The target was the RelE toxin, the toxic half of a bacterial toxin–antitoxin pair, and the binder was a minibinder of 85 residues.

The target sequence was: MEFIETPTFTRLILELLTDDEYRELQNLLIEDPERGEIIKGGGGIRKVRYALPGRGKSGGIRVIYYLVAKESQILMLLAYPKSRKDNLTDRETAILRSIVKEL

The starting design, the first template, was: MVAVTVRLDEDPVRVRFIVKGVSEEQRRVLEEAERALAKWRINPKNPRLLKELLRMLGELRRAADKSPEAAREVFRRIEERFAGQ

This is the structural model for those sequences.
Amino acid sequence: MEFIETPTFTRLILELLTDDEYRELQNLLIEDPERGEIIKGGGGIRKVRYALPGRGKSGGIRVIYYLVAKESQILMLLAYPKSRKDNLTDRETAILRSIVKEL
Amino acid sequence: MVAVTVRLDEDPVRVRFIVKGVSEEQRRVLEEAERALAKWRINPKNPRLLKELLRMLGELRRAADKSPEAAREVFRRIEERFAGQ
Repeated sequence: MEFIETPTFTRLILELLTDDEYRELQNLLIEDPERGEIIKGGGGIRKVRYALPGRGKSGGIRVIYYLVAKESQILMLLAYPKSRKDNLTDRETAILRSIVKEL
Repeated sequence: MVAVTVRLDEDPVRVRFIVKGVSEEQRRVLEEAERALAKWRINPKNPRLLKELLRMLGELRRAADKSPEAAREVFRRIEERFAGQ
């Protein structure tokens, strides 16, 4: 499994997770790359929820990714805390769809 | 189990292997590769070079799942390609 981080994702994940927490998330995706739910209208992008003990009552993040199953690759696109938003807007979804469609 | 993380926002490109259930020798080969890649300062903005690197990292990851000998052979080829950048 290859994890390819966009510059946006790298900046966000460094602010949200420790190295050990990120490794745990990666291990979950290695075990089940389809763990995240397909986002309707996203052209195949997925949202996975990751719970963070010790982050208080809003201690979860959402990670948006794209599985290239044929190549055993995961494109890590976006991450955000649940407290900031629960779901992508239709506009954000369309933007990510256009990005992954060009792959 | 061997996986690899590639971060495109770094200069040099940062590569990190995730290993589980591999021999100590397999792990050492991959750690050596991580250190070498960091020293070679591969420019993430060169798309031809990046594409070639990603292909060879896939080969290394798969070889390391097989044996330390297979991993060393692929790493030697990566070294030949990138150690003069």

Structures and outcomes alike were computed: each statement about binding is a prediction resting on how a modelled interface scored, not a measurement. In the starting model, the binder's first strand ran beside the target's N-terminal strand, with binder V4 and V6 forming backbone hydrogen bonds to target M1, F3 and E5. Along the same strand, binder M1 touched target I30, A3 touched target M1, T5 hydrogen-bonded to Q26, R7 formed a salt bridge with E5, and L8 lay against I4. On the second strand, R16 paired with target D19, although target R23, of like charge, was close by, and I18 met F3 and Q26. From the second helix, R61 formed a salt bridge with target E2.

The first variant carried V4I+T5Y+R7Q, all on the first strand. V4 paired through its backbone with target M1 and F3, T5 contacted F3 and E5 and hydrogen-bonded to Q26, and R7 held its salt bridge with E5. With V4I+T5Y+R7Q in place, the binder was predicted to underperform the template, which was kept. The model placed none of the new side chains reliably. Glutamine has no charge to offer E5, which may have contributed, but the three effects cannot be separated.

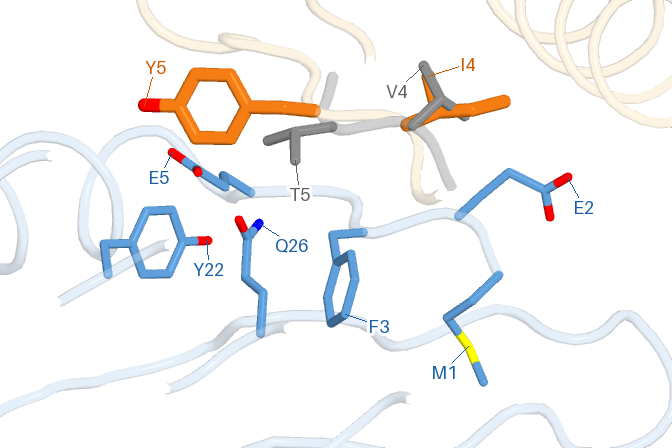
Close-up of V4I and T5Y near target residues E2, F3, E5 and Q26, with the old side chains in gray, the new ones in orange and the target in blue. Only one of the repeated predictions is pictured each time, with dashes for its possible hydrogen bonds; the description keeps to bonds found in a majority of the models.

The next variant combined V4H+G58Y+R61S. V4 also rested on target E2, G58 on the second helix came only just within reach of E2, and R61 bridged to that same glutamate. Looking at V4H+G58Y+R61S, the predicted binding verdict was unfavorable, and the template stood. No trustworthy position emerged for the new residues. Serine cannot replace arginine's charge opposite E2, a plausible but unisolated cause.

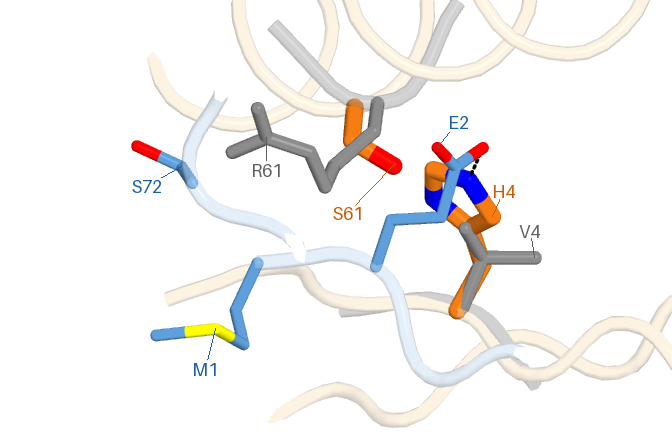
Close-up of V4H and R61S beside target residues M1, E2 and S72.

V6F+R61L+R62D followed. V6 made backbone hydrogen bonds to target F3 and E5, R61 bridged to E2, and R62 sat at the edge of contact with E2. Upon V6F+R61L+R62D, the complex was predicted to form less readily, so the template was unchanged. The new contacts could not be assigned with confidence. R62D set a negative charge near the negative E2, which may have been unhelpful, though the other two mutations could equally be responsible.

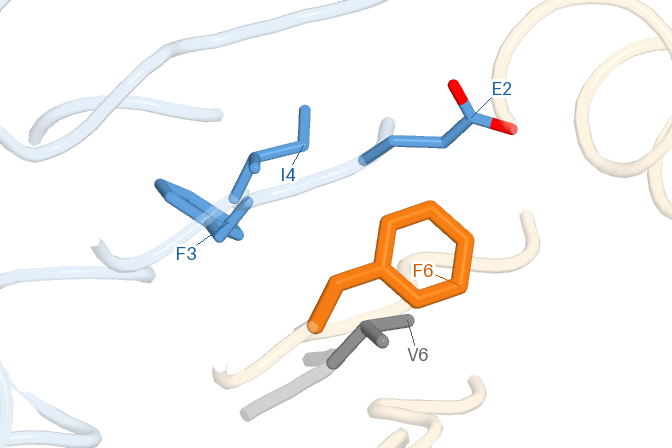
Close-up of V6F with target residues E2, F3 and I4.

V6T tested the same strand position alone, where the valine's backbone paired with F3 and E5. Following V6T, the binder was predicted to bind the target more weakly, and the template was retained. The threonine's pose was uncertain. Threonine is close to valine in size but more polar, so a preference for a nonpolar side chain is a reasonable inference.

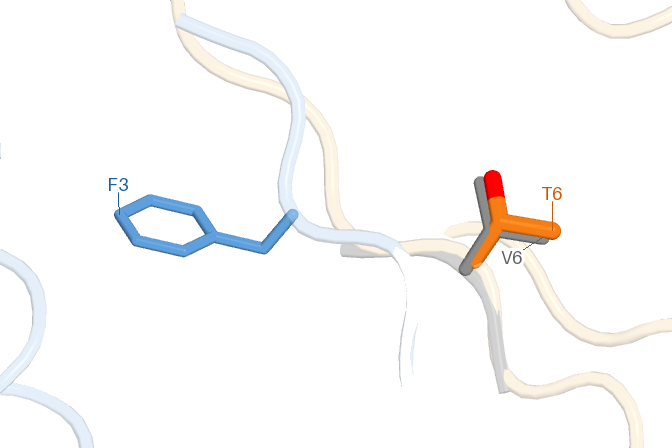
Close-up of V6T near target residue F3.

P47K changed a residue on the second helix that had no steady contact with the target. With P47K in place, the binder was predicted to outbind the template, and it became the new template. Lysine 47 made no steady contact either, but the backbone of G58 gained a hydrogen bond to target E2. Proline fits poorly within helices, so the helix may have settled better, though the contacts do not prove it.

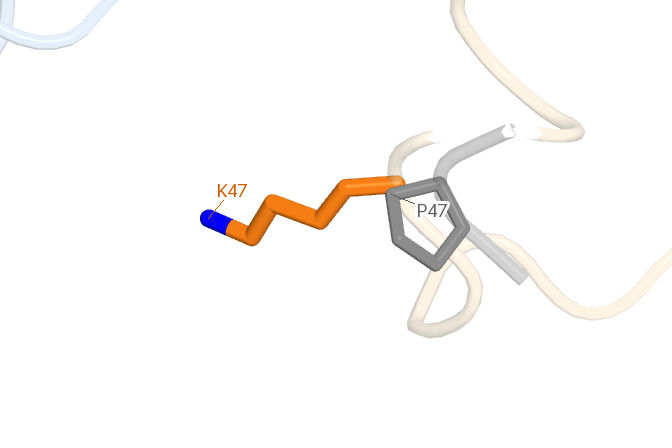
Close-up of P47K, with no target residue near enough to be drawn.

On that template, I18L+L37M+R61I were introduced together. I18 touched target F3, R23 and Q26, L37 on the first helix touched nothing steadily, and R61 contacted M1 and bridged to E2. Looking at I18L+L37M+R61I, the predicted verdict was strongly favorable, and the variant became the template. L18 kept R23 and Q26 but not F3, M37 remained free of the target, and I61 rested on target M1. The salt bridge to E2 and the G58 hydrogen bond were both gone. Nonpolar I61 suits nonpolar M1, but the contacts do not account for so large a gain, nor show which mutation produced it.

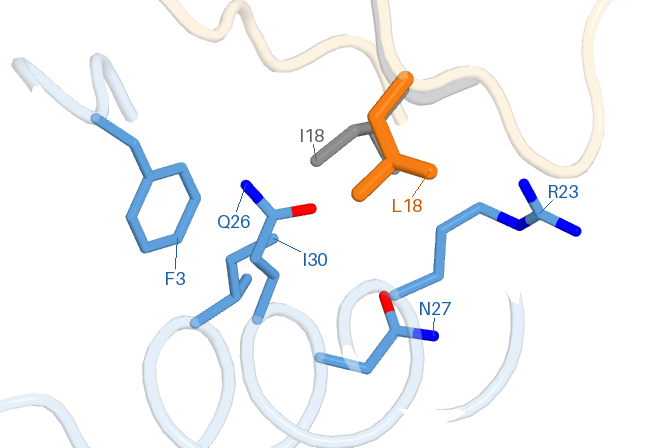
Close-up of I18L with target residues F3, R23, Q26, N27 and I30.

D9Y altered a loop residue that lay at the margin of target P7 and T10. Upon D9Y, the complex was predicted to form less readily, and the template stayed in place. Y9 did settle against T10, so an added contact was not enough; the contacts themselves do not explain the loss.

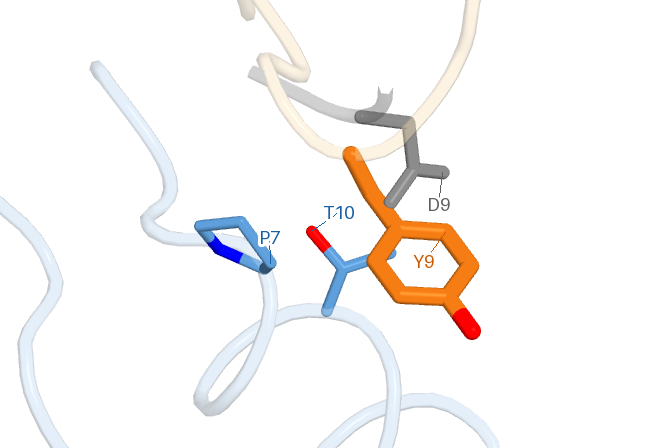
Close-up of D9Y near target residues P7 and T10.

L8V was tried alone. L8 lay against target I4, and its backbone hydrogen-bonded with that of E5. Following L8V, the binder was predicted to bind far more weakly, and the template was kept. The modelled position of V8 was unreliable. Valine is smaller than leucine and probably covered less of I4.

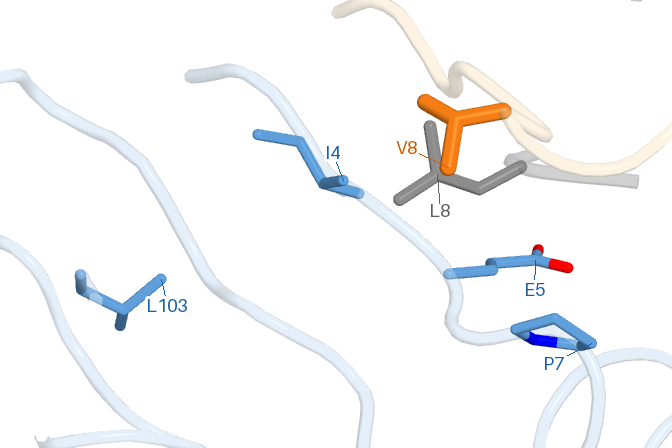
Close-up of L8V with target residues I4, E5, P7 and L103.

R7H+L57M came next. R7 contacted target E5 and T10 and bridged to E5, while L57 on the second helix only grazed E2. With R7H+L57M in place, the binder was predicted to underperform the template, which remained. H7 kept a hydrogen bond to E5 but lost the salt bridge and T10, and M57 still only grazed E2. Histidine is usually less charged than arginine, a likely handicap opposite a glutamate.

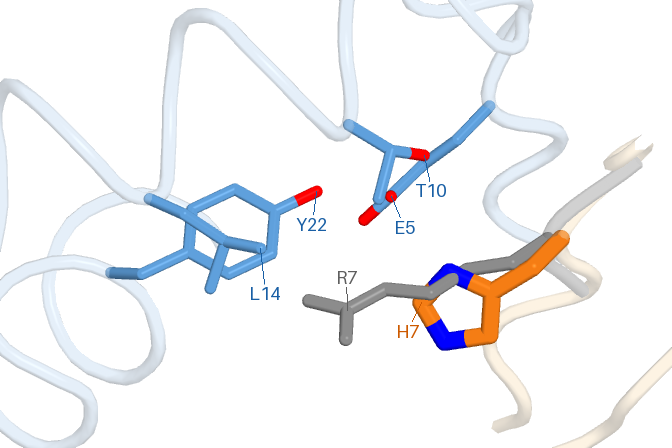
Close-up of R7H beside target residues E5, T10, L14 and Y22.

M1T+A3L+R14N changed both strands. Binder M1 covered target I30, A3 sat on target M1, and R14 came near T10. Looking at M1T+A3L+R14N, the predicted verdict was heavily unfavorable, and the template was not replaced. None of the three new residues could be placed securely. Threonine is smaller and more polar than methionine, a poorer match for I30, but the blame cannot be divided.

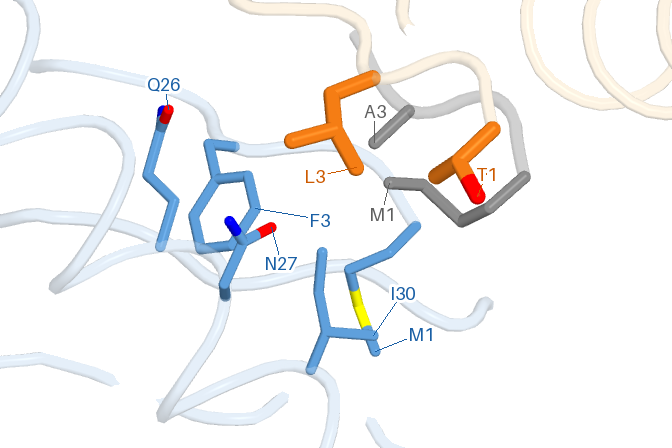
Close-up of M1T and A3L near target residues M1, F3, Q26, N27 and I30.

A3P+L8Y+L57F followed, replacing the alanine on target M1, the leucine on I4 and the leucine at the edge of E2. Upon A3P+L8Y+L57F, the complex was predicted to form much less readily, so the template held. The new contacts were unresolved. Proline lacks the backbone hydrogen that strands use in pairing, which may have disturbed the first strand; the bulkier, more polar Y8 is another candidate.

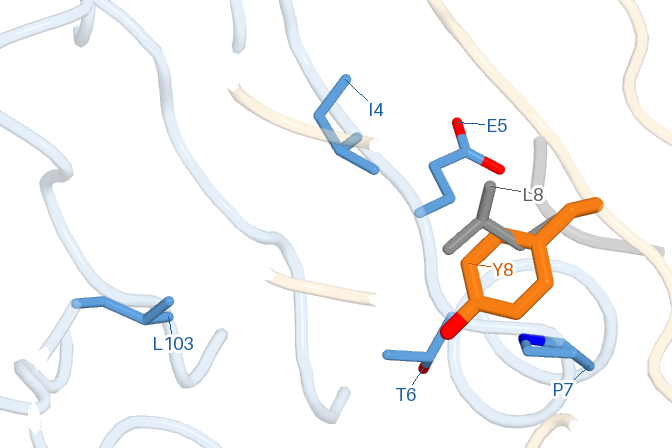
Close-up of L8Y with target residues I4, E5, T6, P7 and L103.

L8I+D9Y paired a milder change at 8, where leucine covered I4 and its backbone bonded to E5, with the tyrosine already seen at 9. Following L8I+D9Y, the binder was predicted to bind more weakly, and the template persisted. I8 shifted to target P7, Y9 again met T10, and I61 lost its contact with M1. Isoleucine's branched shape may fit I4 less well, but D9Y had been unfavorable alone.

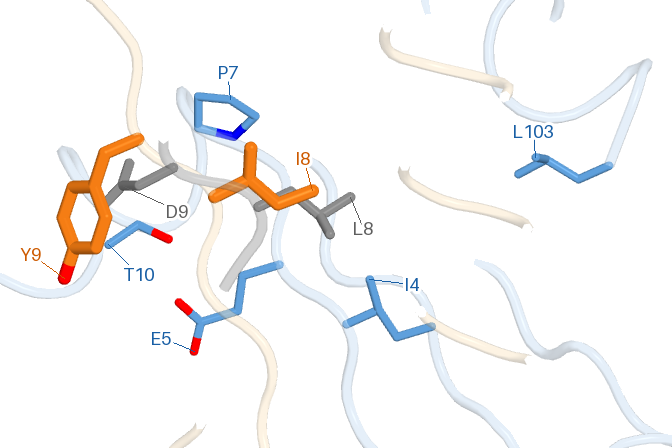
Close-up of L8I and D9Y near target residues I4, E5, P7, T10 and L103.

V4A+R7K+L54V touched three contact positions: V4 on target E2, R7 bridging to E5, and L54 of the second helix on I4. With V4A+R7K+L54V in place, the binder was predicted to fall short of the template, which was kept. A4 preserved the backbone hydrogen bonds but not the contact with E2, K7 touched E5 without a salt bridge, and V54 reached I4 and Q73. G58 regained its hydrogen bond to E2, while R16 lost its bridge to D19. The lost salt bridges offer a plausible reason.

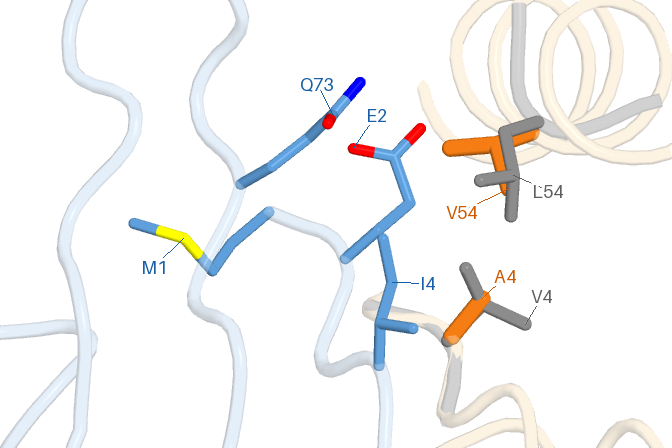
Close-up of V4A and L54V with target residues M1, E2, I4 and Q73.

K47N+L57V returned to the second helix. In the current template K47 formed a salt bridge with target E102, and L57 lay just within range of E2. Looking at K47N+L57V, the predicted verdict was severely unfavorable, and the template was unchanged. Neither new side chain had a dependable pose. Asparagine is uncharged and cannot replace the bridge to E102, though L57V may have contributed.

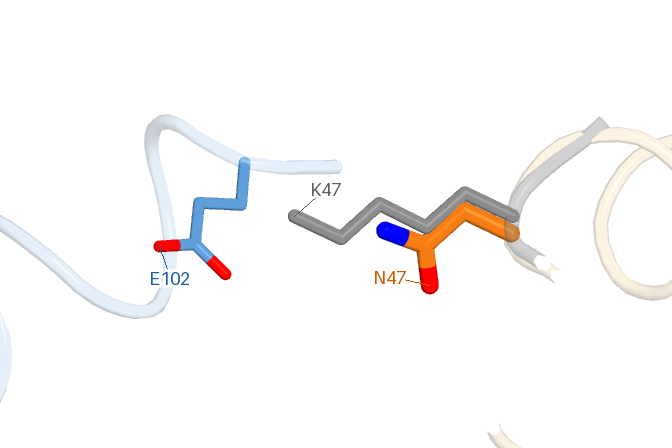
Close-up of K47N beside target residue E102.

P12R+E73R altered a loop residue and one on the third helix, neither in steady contact with the target. Upon P12R+E73R, the complex was predicted to form much more readily, and this variant became the template. Both arginines remained clear of the target, while V6 gained a contact with I4. That small change does not explain the size of the gain, and the two mutations were not separated.

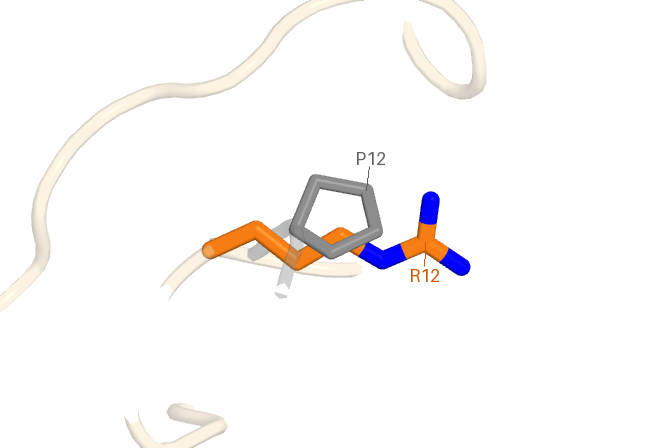
Close-up of P12R, with no target residue near enough to be drawn.

I61V trimmed the isoleucine resting on target M1. Following I61V, the binder was predicted to bind about as strongly as before, and the template was left as it was. V61 only just reached M1. Both side chains are nonpolar, which may be why the smaller one was tolerated.

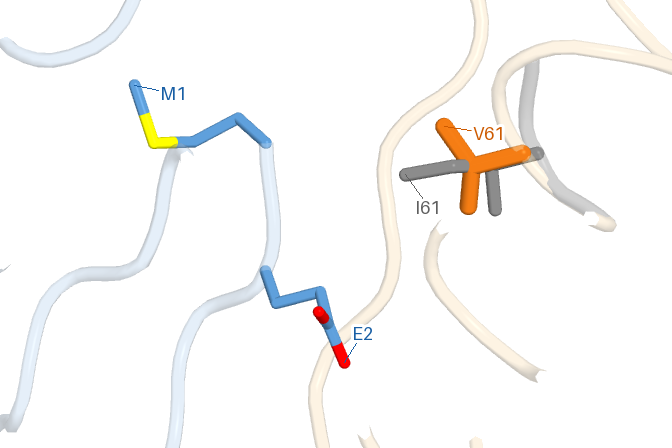
Close-up of I61V near target residues M1 and E2.

M1Y replaced the binder methionine that covered target I30. With M1Y in place, the binder was predicted to roughly match the template, which was not replaced. Y1 kept I30 and added contact and a hydrogen bond with N27, while V6 lost I4. The gain and the loss may have offset each other.

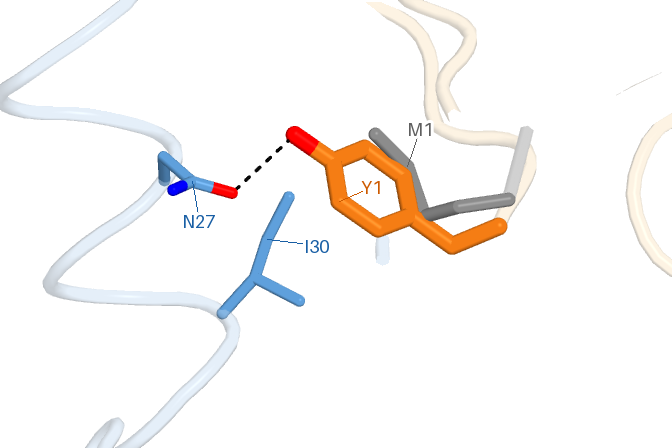
Close-up of M1Y with target residues N27 and I30.

The best design overall was therefore the template carrying P47K, I18L+L37M+R61I and P12R+E73R, predicted to bind far better than the starting design: MVAVTVRLDEDRVRVRFLVKGVSEEQRRVLEEAERAMAKWRINPKNKRLLKELLRMLGELIRAADKSPEAARRVFRRIEERFAGQ

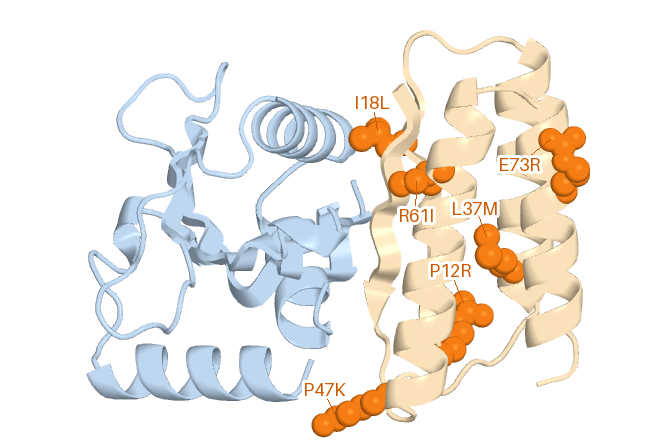
The whole final complex, with the target in pale blue, the binder in pale orange and the side chains that differ from the start as orange spheres.

Taken together, the predictions favor a binder whose first strand pairs with the target's N-terminal strand and keeps nonpolar side chains at 4, 6 and 8. Leucine was the best residue tried at 8, where valine alone was costly; at 6, threonine alone was unfavorable. Position 7 appears to want arginine opposite E5, since glutamine, histidine and lysine all accompanied losses, though always alongside other mutations. Position 1 needs a side chain that covers I30, and methionine and tyrosine served about equally. On the second helix, lysine at 47 was favored over proline, and its later bridge to E102 suggests a use for positive charge there. Position 61 accepted isoleucine or valine against target M1. Leucine at 18 belonged to a strongly favorable combination, as did the arginines at 12 and 73, but their separate worth is unknown. The predictions advise against tyrosine at 9 and, more tentatively, against replacing A3 with leucine or proline.